# A nanobody against an Enterococcus YCII-related protein

The starting design is a nanobody of 124 residues, modelled against a YCII-related domain-containing protein from Enterococcus.

Target sequence: MKEGSTLFVRIDYKNGAGEVTEQVAIASAQYLKQLSEERYLTAGVFGDMTTEEIDGAMVIFEAENLAEAKAISDADPVFQGGFYHYEIKQWHVMVTAIEQ

Starting nanobody: EVQLVESGGGVVQPGGSLRLSCAASGFTVTYFVDYWYRQAAGIERELIAAITQGGRTHYVDSVKGRFTISRDNSENTMYLQMNSLRAEDTGLYYCARKQYTFASAYGGPGDPSWGQGTLVTVSS

Predicted structure:
């Protein structure tokens, strides 16, 4: 990505006590991987892995506008069962690493 | 599947030192964290130190300043240098590896791979 790029930042939040199945989690990871082959997309988790803590997930990706970014996010299998929801904001890149 | 083999345990006097090794072999995913746990008699296994494949470390308070975790990536081996050993450090020491994919964001990592354990006895 470059300075001046317009991206969308999605942060996922768990709803209550339920869990997604392993198959749904894998399907979500595959969905995001496939998108990353077509557009800038990076996805990761929050938390301190050295203390065995995962504290949520974030996805940053290119889209034409907020409506498309929401459509891409709504299609993620992880949101099918009501166990997670997301919040998403447009994010304008002001500073990034020097490209080589 | 990752296989882990500990070595380096033994009997030492209080104040002594030991170096434990954990050799890993087999399949490894892109993101993993390696851990040392210990188990004293009658107590649940407890985390004592962790290291990421990138070298970021964590220690519990009871071992900070005495124990040092490290990795040799070329040998796929991690180490635990234990100095200033105390009787309370006696126990069975296990290494473990947790492997992560993005699916881990929602269901957590799968079960760790565990070594067999190596015994450390601190006594005069």
């Amino acid at each position: 990505m470059k300075e001046g790029s317009t991206l969308f930042v999605r942060i996922d939040y768990k709803n209550g006590a339920g869990e997604v199945t392993e198959q749904v989690a894998i399907a979500s990871a595959q969905y995001l991987k496939q998108l990353s082959e077509e557009r800038y997309l990076t996805a990761g988790v929050f938390g301190d892995m050295t203390t065995e803590e995962i504290d949520g997930a974030m996805v940053i990706f290119e889209a034409e506008n907020l409506a498309e970014a929401k459509a891409i996010s709504d299609a993620d299998p992880v949101f099918q069962g009501g166990f997670y929801h997301y919040e998403i904001k447009q994010w304008h890149v002001m500073v990034t690493a020097i490209e080589q | 599947e990752v296989q882990l083999v500990e070595s380096g345990g033994g009997v030492v006097q209080p104040g002594g030192s030991l170096r434990l090794s954990c050799a890993a072999s087999g399949f490894t995913v892109t993101y993993f964290v390696d851990y040392w746990y210990r188990q004293a008699a009658g107590i649940e296994r407890e985390l004592i130190a962790a290291i990421t494949q990138g070298g970021r470390t964590h220690y519990v308070d009871s071992v900070k300043g005495r124990f040092t975790i490290s990795r040799d990536n070329s040998e796929n081996t991690m180490y635990l240098q234990m100095n200033s050993l105390r009787a309370e450090d006696t126990g069975l020491y296990y290494c473990a590896r947790k492997q992560y994919t993005f699916a881990s964001a929602y269901g957590g990592p799968g079960d760790p791979s565990w070594g067999q354990g190596t015994l450390v006895t601190v006594s005069s």

Numbering runs sequentially along each chain and follows no antibody scheme. The nanobody's CDR3 lies across a largely nonpolar surface of helices and strands, with F102 near target L32 and A57, A103 on target A25 and I26, and Y106 against target V78 and Y84. Nearby, a target loop carrying M49, T50, T51, E52 and I54 meets all three CDRs, and framework Y37 hydrogen bonds to its E52.

All structures here are computed, so every effect on binding is a prediction rather than a measurement. Each candidate adds one mutation to the working design, the best so far, and only predicted improvements are carried forward.

## A105->K

Binder A105, in CDR3, grazes target V45, I54, A57 and Y84. The bottom line on A105->K is poorer predicted binding. The candidate cannot be placed reliably on the target, but a long, charged side chain probably fits badly among these mostly nonpolar neighbours.

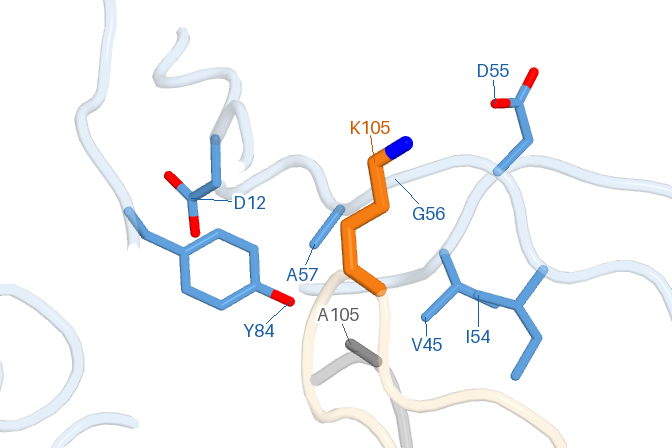
A105->K laid onto the earlier pose, with the old side chain gray, the new one orange and target residues, including V45, I54, A57 and Y84, blue. In every panel, a dashed line is a polar contact in that particular model; the text follows the consensus of the predictions, so the two can differ.

## V33->F

Binder V33, in CDR1, rests against target M49. What V33->F is predicted to do to binding is weaken it. No dependable pose emerges. Phenylalanine is hydrophobic like valine, so the likelier difficulty is its bulk beside the target loop.

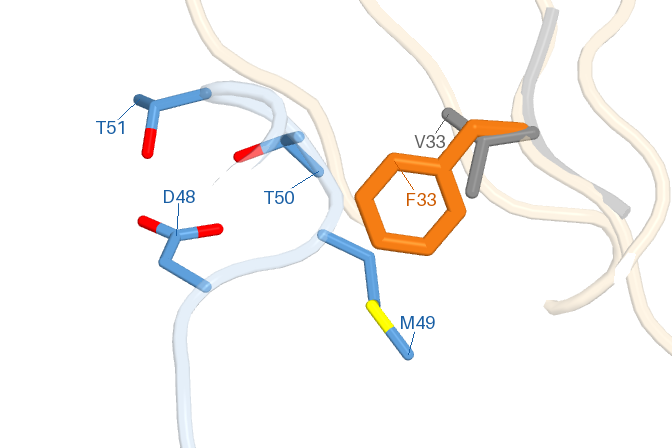
V33->F laid onto the earlier pose, beside target D48, M49, T50 and T51.

## A103->M

The methyl group of CDR3 residue A103 lies against A25 and I26 on a target helix. Variant A103->M behaves in the model as a compromised binder. Its placement is uncertain, though a plausible reading is that alanine allows a close approach to the helix that methionine obstructs.

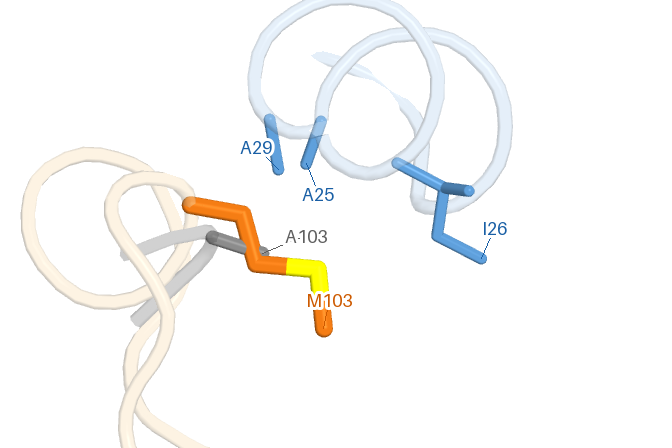
A103->M with target A25, I26 and A29.

## F102->L

Binder F102 extends from CDR3 to target helix residues A29 and L32 and strand residues A43, G44 and A57. As modelled, F102->L renders the binder less sticky toward the target. The new contacts cannot be assigned with confidence. Leucine probably fills this space less completely than a broad, flat ring does.

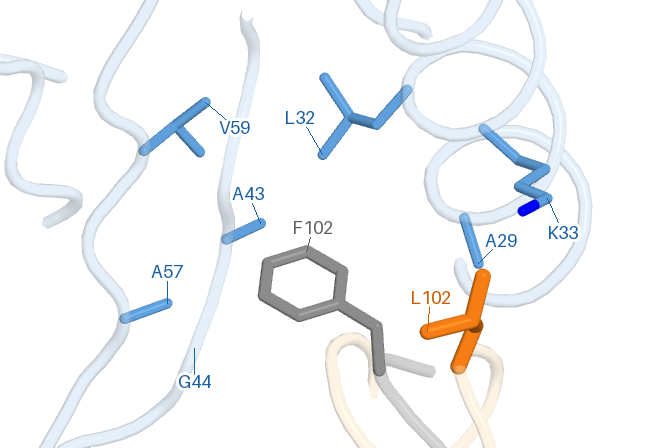
F102->L laid onto the earlier pose, among target residues including A29, L32, A43, G44 and A57.

## G107->T

Binder G107, in CDR3, makes no lasting contact with the target. The computed call on G107->T is better, and the mutation enters the working design. Threonine brushes target V20, T21, E22 and A25, where a loop runs into a helix. These light contacts may help, as may the stiffening that comes from replacing glycine.

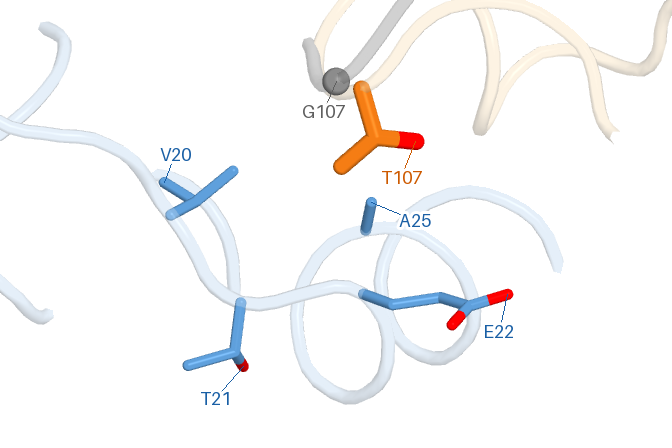
G107->T with target V20, T21, E22 and A25.

## K98->R

Binder K98, early in CDR3, lies against target E52 and forms a salt bridge with it. The bottom line on K98->R is essentially unchanged predicted binding, so lysine stays. Arginine keeps both the packing and the salt bridge, which suggests that either long, positive side chain serves.

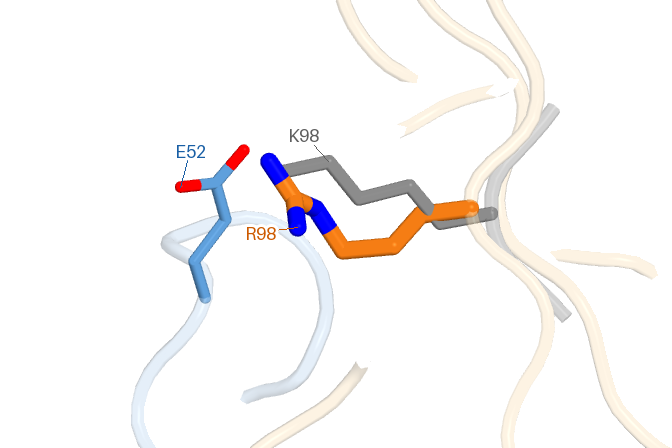
K98->R with target E52.

## Y106->V

In the working design, CDR3 residue Y106 hydrogen bonds to target D12 and nestles among target V20, A25, V78 and Y84. What Y106->V does to modelled binding is weaken it greatly. There is no trustworthy pose to inspect, but valine lacks the hydroxyl and the reach of tyrosine, and probably gives up both the bond and much of the packing.

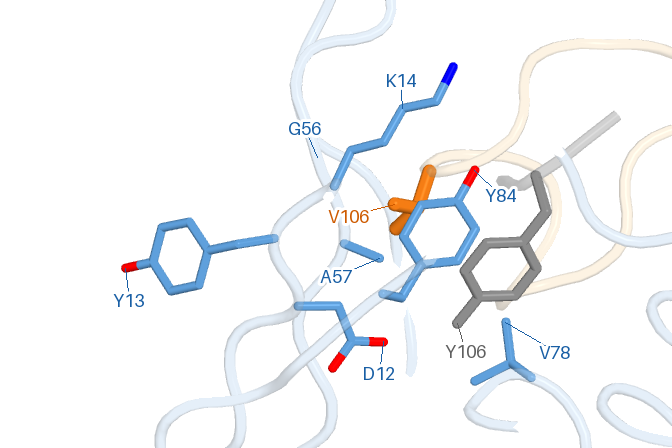
Y106->V with target residues including D12, V78 and Y84.

## Y106->L

Leucine now replaces the same tyrosine, whose hydroxyl engages target D12 while its ring meets the nonpolar patch. Variant Y106->L is predicted to be a compromised binder. Leucine only skims target E19, A25, V78 and Y84, and the bond to D12 is gone. Binder A105 settles onto target V45, apparently without making up the loss.

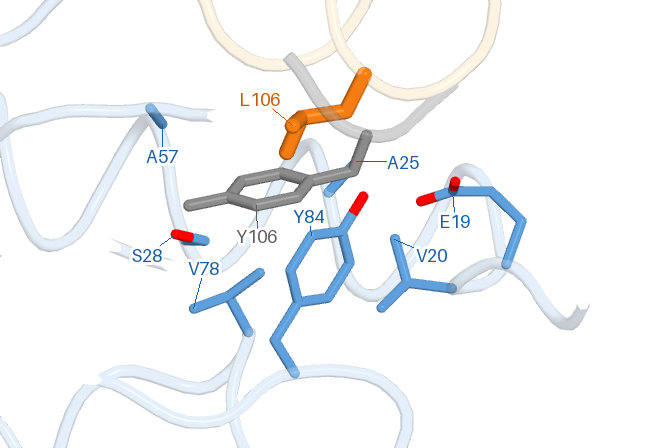
Y106->L with target residues including E19, A25, V78 and Y84.

## G108->M

Binder G108, in CDR3, has only glancing contact with target I54. In the model, G108->M leaves the binder about as sticky as before, and glycine is retained. Methionine grazes target E52, while binder T107 now rests on target A25. The added side chain seems to bury too little surface to matter.

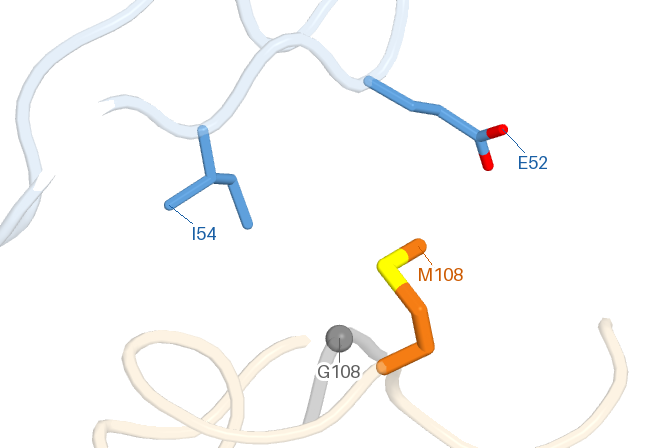
G108->M with target E52 and I54.

## Y106->M

A flexible methionine takes the place of binder Y106, the partner of target D12, V20, A25, V78 and Y84. The computed call on Y106->M is far worse.

Methionine lies against target G56, A57 and Y84 and makes a backbone hydrogen bond to Y84. Binder Y100 also gains a hydrogen bond to target E52, and binder A105 meets target V45. These additions do not appear to replace the ring and its bond to D12, which valine, leucine and methionine all lack.

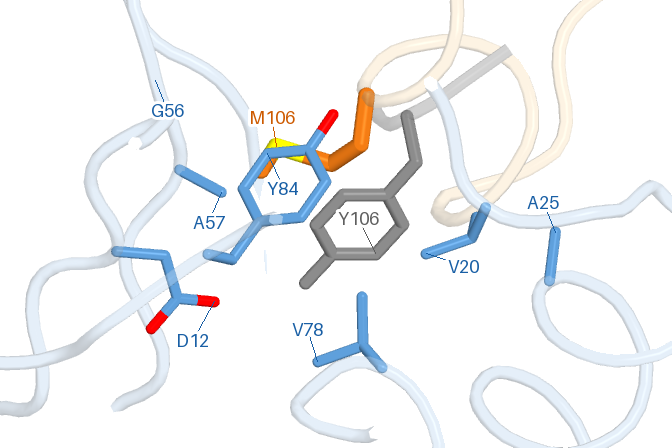
Y106->M with target residues including D12, G56, A57 and Y84.

## T57->Q

Binder T57, in CDR2, is just within reach of target T50. The bottom line on T57->Q is that predicted binding is about the same, so threonine remains. Glutamine finds no consistent partner, suggesting a peripheral position where either polar residue will do.

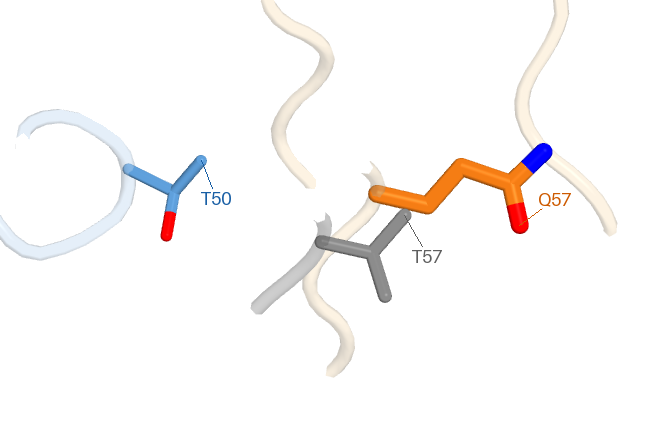
T57->Q with target T50.

## R56->N

Binder R56, also in CDR2, forms a salt bridge with target D48. What R56->N is predicted to do to binding is strengthen it greatly, and it joins G107->T in the working design.

The salt bridge disappears, asparagine lightly touches target T50, and binder Y35 gains a hydrogen bond to target E52. These contacts do not readily explain so large a gain. An exposed salt bridge can cost as much in desolvation and lost mobility as it returns, and a shorter, neutral residue may let the target loop sit more comfortably.

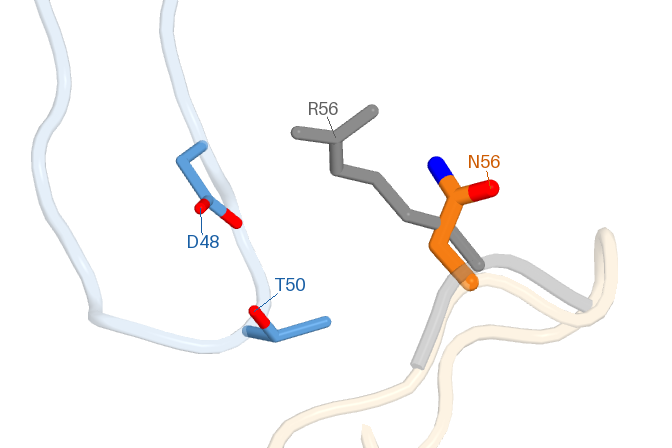
R56->N with target D48 and T50.

## Y31->M

Binder Y31, in CDR1, leans on target M49. Variant Y31->M is modelled as a weaker binder than the working design. Methionine meets the same residue, so the contacts leave the loss unexplained. An aromatic face may simply be the better partner for the target's sulfur-containing side chain.

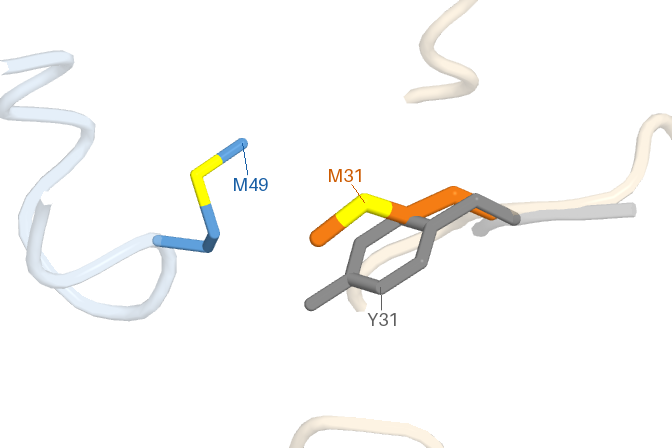
Y31->M with target M49.

## S104->I

Binder S104, in the middle of CDR3, brushes target I54. S104->I is predicted to render the binder much less sticky toward the target.

Isoleucine presses against target A57 and V78, and binder Y100 gains a hydrogen bond to target E52. However, binder Y106 loses its bond to target D12, binder Y35 its bond to target E52, and binder A103 its packing against target I26. Burying the isoleucine seems to pull the interface out of register.

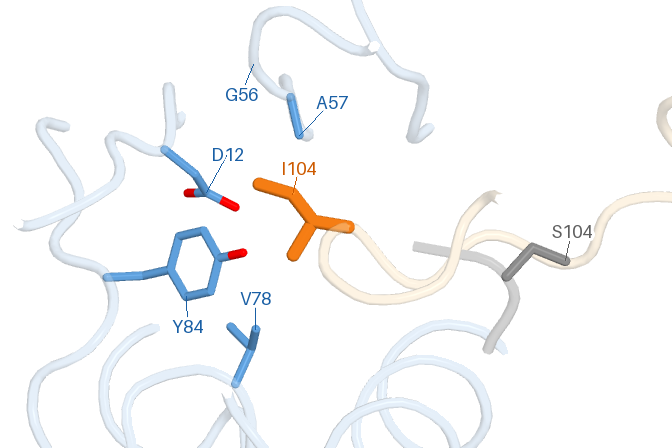
S104->I with the earlier binder laid onto the new pose, near target D12, G56, A57, V78 and Y84.

## S104->E

Glutamate now replaces the same serine, whose only contact is a faint one with target I54. The computed call on S104->E is better, and the working design takes it up.

Glutamate itself still only grazes I54, but binder P109 now sits against target E52 and I54. The benefit is therefore probably indirect. Unlike isoleucine, a charged side chain tends to stay in water, which may favor a well-seated CDR3.

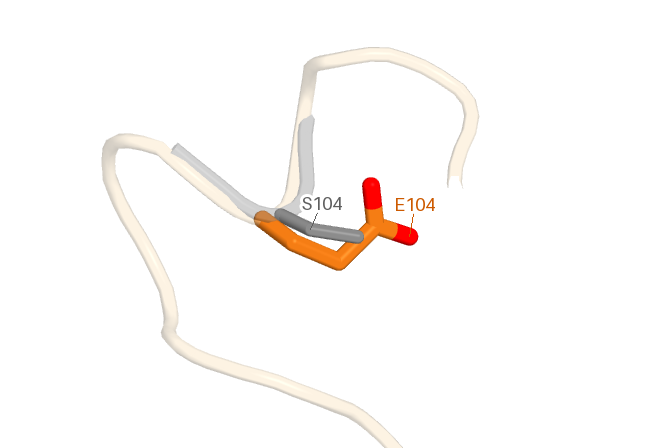
S104->E, with no target residue close enough to be drawn.

## P109->G

Binder P109, in CDR3, now rests on target loop residues E52 and I54. The bottom line on P109->G is much poorer predicted binding. Glycine keeps no stable contact, although binder Y106 gains packing against target D12. Removing the proline ring probably costs both a contact surface and a restraint on the shape of CDR3.

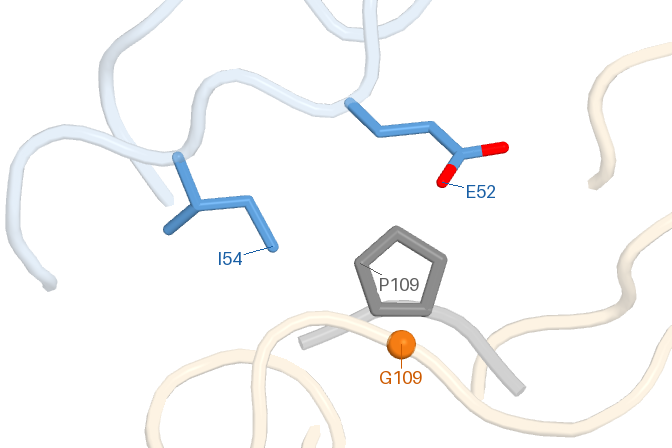
P109->G with target E52 and I54.

## V33->Q

Binder V33, the CDR1 neighbour of target M49, becomes glutamine. What V33->Q does to computed binding is weaken it. Glutamine still lies against M49 and adds a hydrogen bond to its backbone, but binder A50 and H58 lose their packing against target T50 and T51, respectively. As with phenylalanine, the larger residue may crowd the target loop.

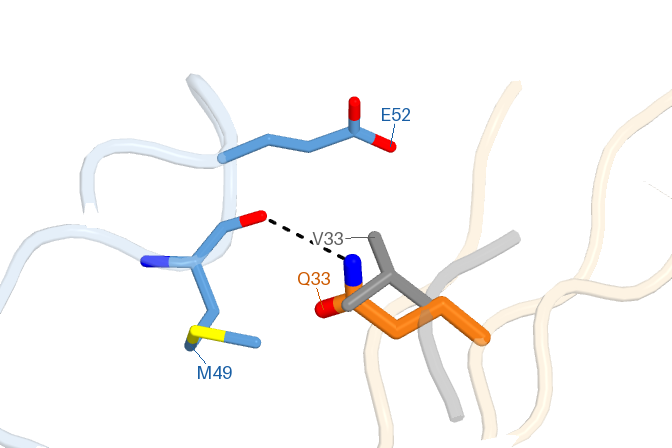
V33->Q with target M49 and E52.

## Y35->H

Binder Y35, in CDR1, hydrogen bonds to target E52. Variant Y35->H is predicted to be roughly equivalent to the working design, which keeps tyrosine. The shorter histidine scarcely reaches E52, so this hydrogen bond appears to contribute little by itself.

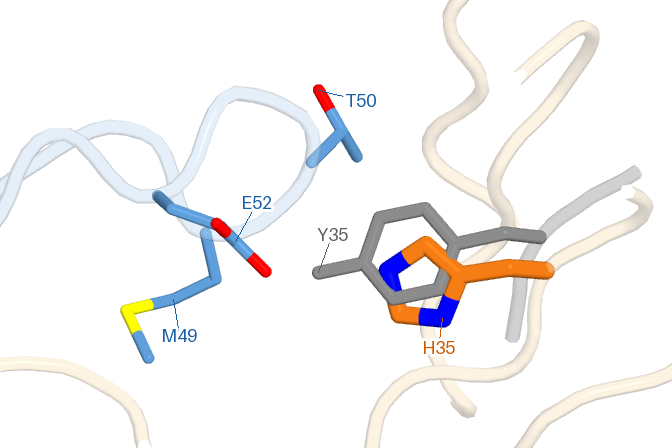
Y35->H with target M49, T50 and E52.

## The design with G107->T, R56->N and S104->E

The best design in the series carries these three mutations. It is predicted to bind far better than the start, and its interface is modelled with confidence.

Final nanobody: EVQLVESGGGVVQPGGSLRLSCAASGFTVTYFVDYWYRQAAGIERELIAAITQGGNTHYVDSVKGRFTISRDNSENTMYLQMNSLRAEDTGLYYCARKQYTFAEAYTGPGDPSWGQGTLVTVSS

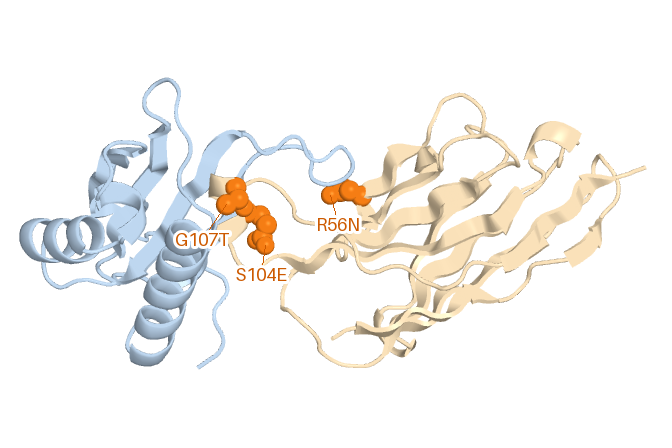
The whole final complex, with the target pale blue, the binder pale orange and the side chains that differ from the start as orange spheres.

## What this target wants from a binder

On the target's helices and strands, the predictions favor two aromatic anchors from CDR3. Binder F102 lies among target L32, A43, G44, A57 and V59. Binder Y106 covers target A25, V78 and Y84 and, in the final model, hydrogen bonds to target R10 and D12. Around these anchors, the favored residues are small alanines at 103 and 105, glutamate at 104 and threonine at 107.

Along the target loop, the predictions favor the binder's aromatic Y31 and compact V33 against target M49, lysine or arginine at binder position 98 opposite target E52, and the rigid binder P109 against target E52 and I54. Neutral asparagine is preferred to arginine at binder position 56, while positions 35, 57 and 108 each tolerate the one substitution tried.

The predictions argue against aliphatic replacements for the anchors, added bulk at binder positions 33, 103 and 105, isoleucine at 104 and glycine at 109. They also give little reason to add a hydrogen bond or hydrophobic contact that disturbs the fit elsewhere.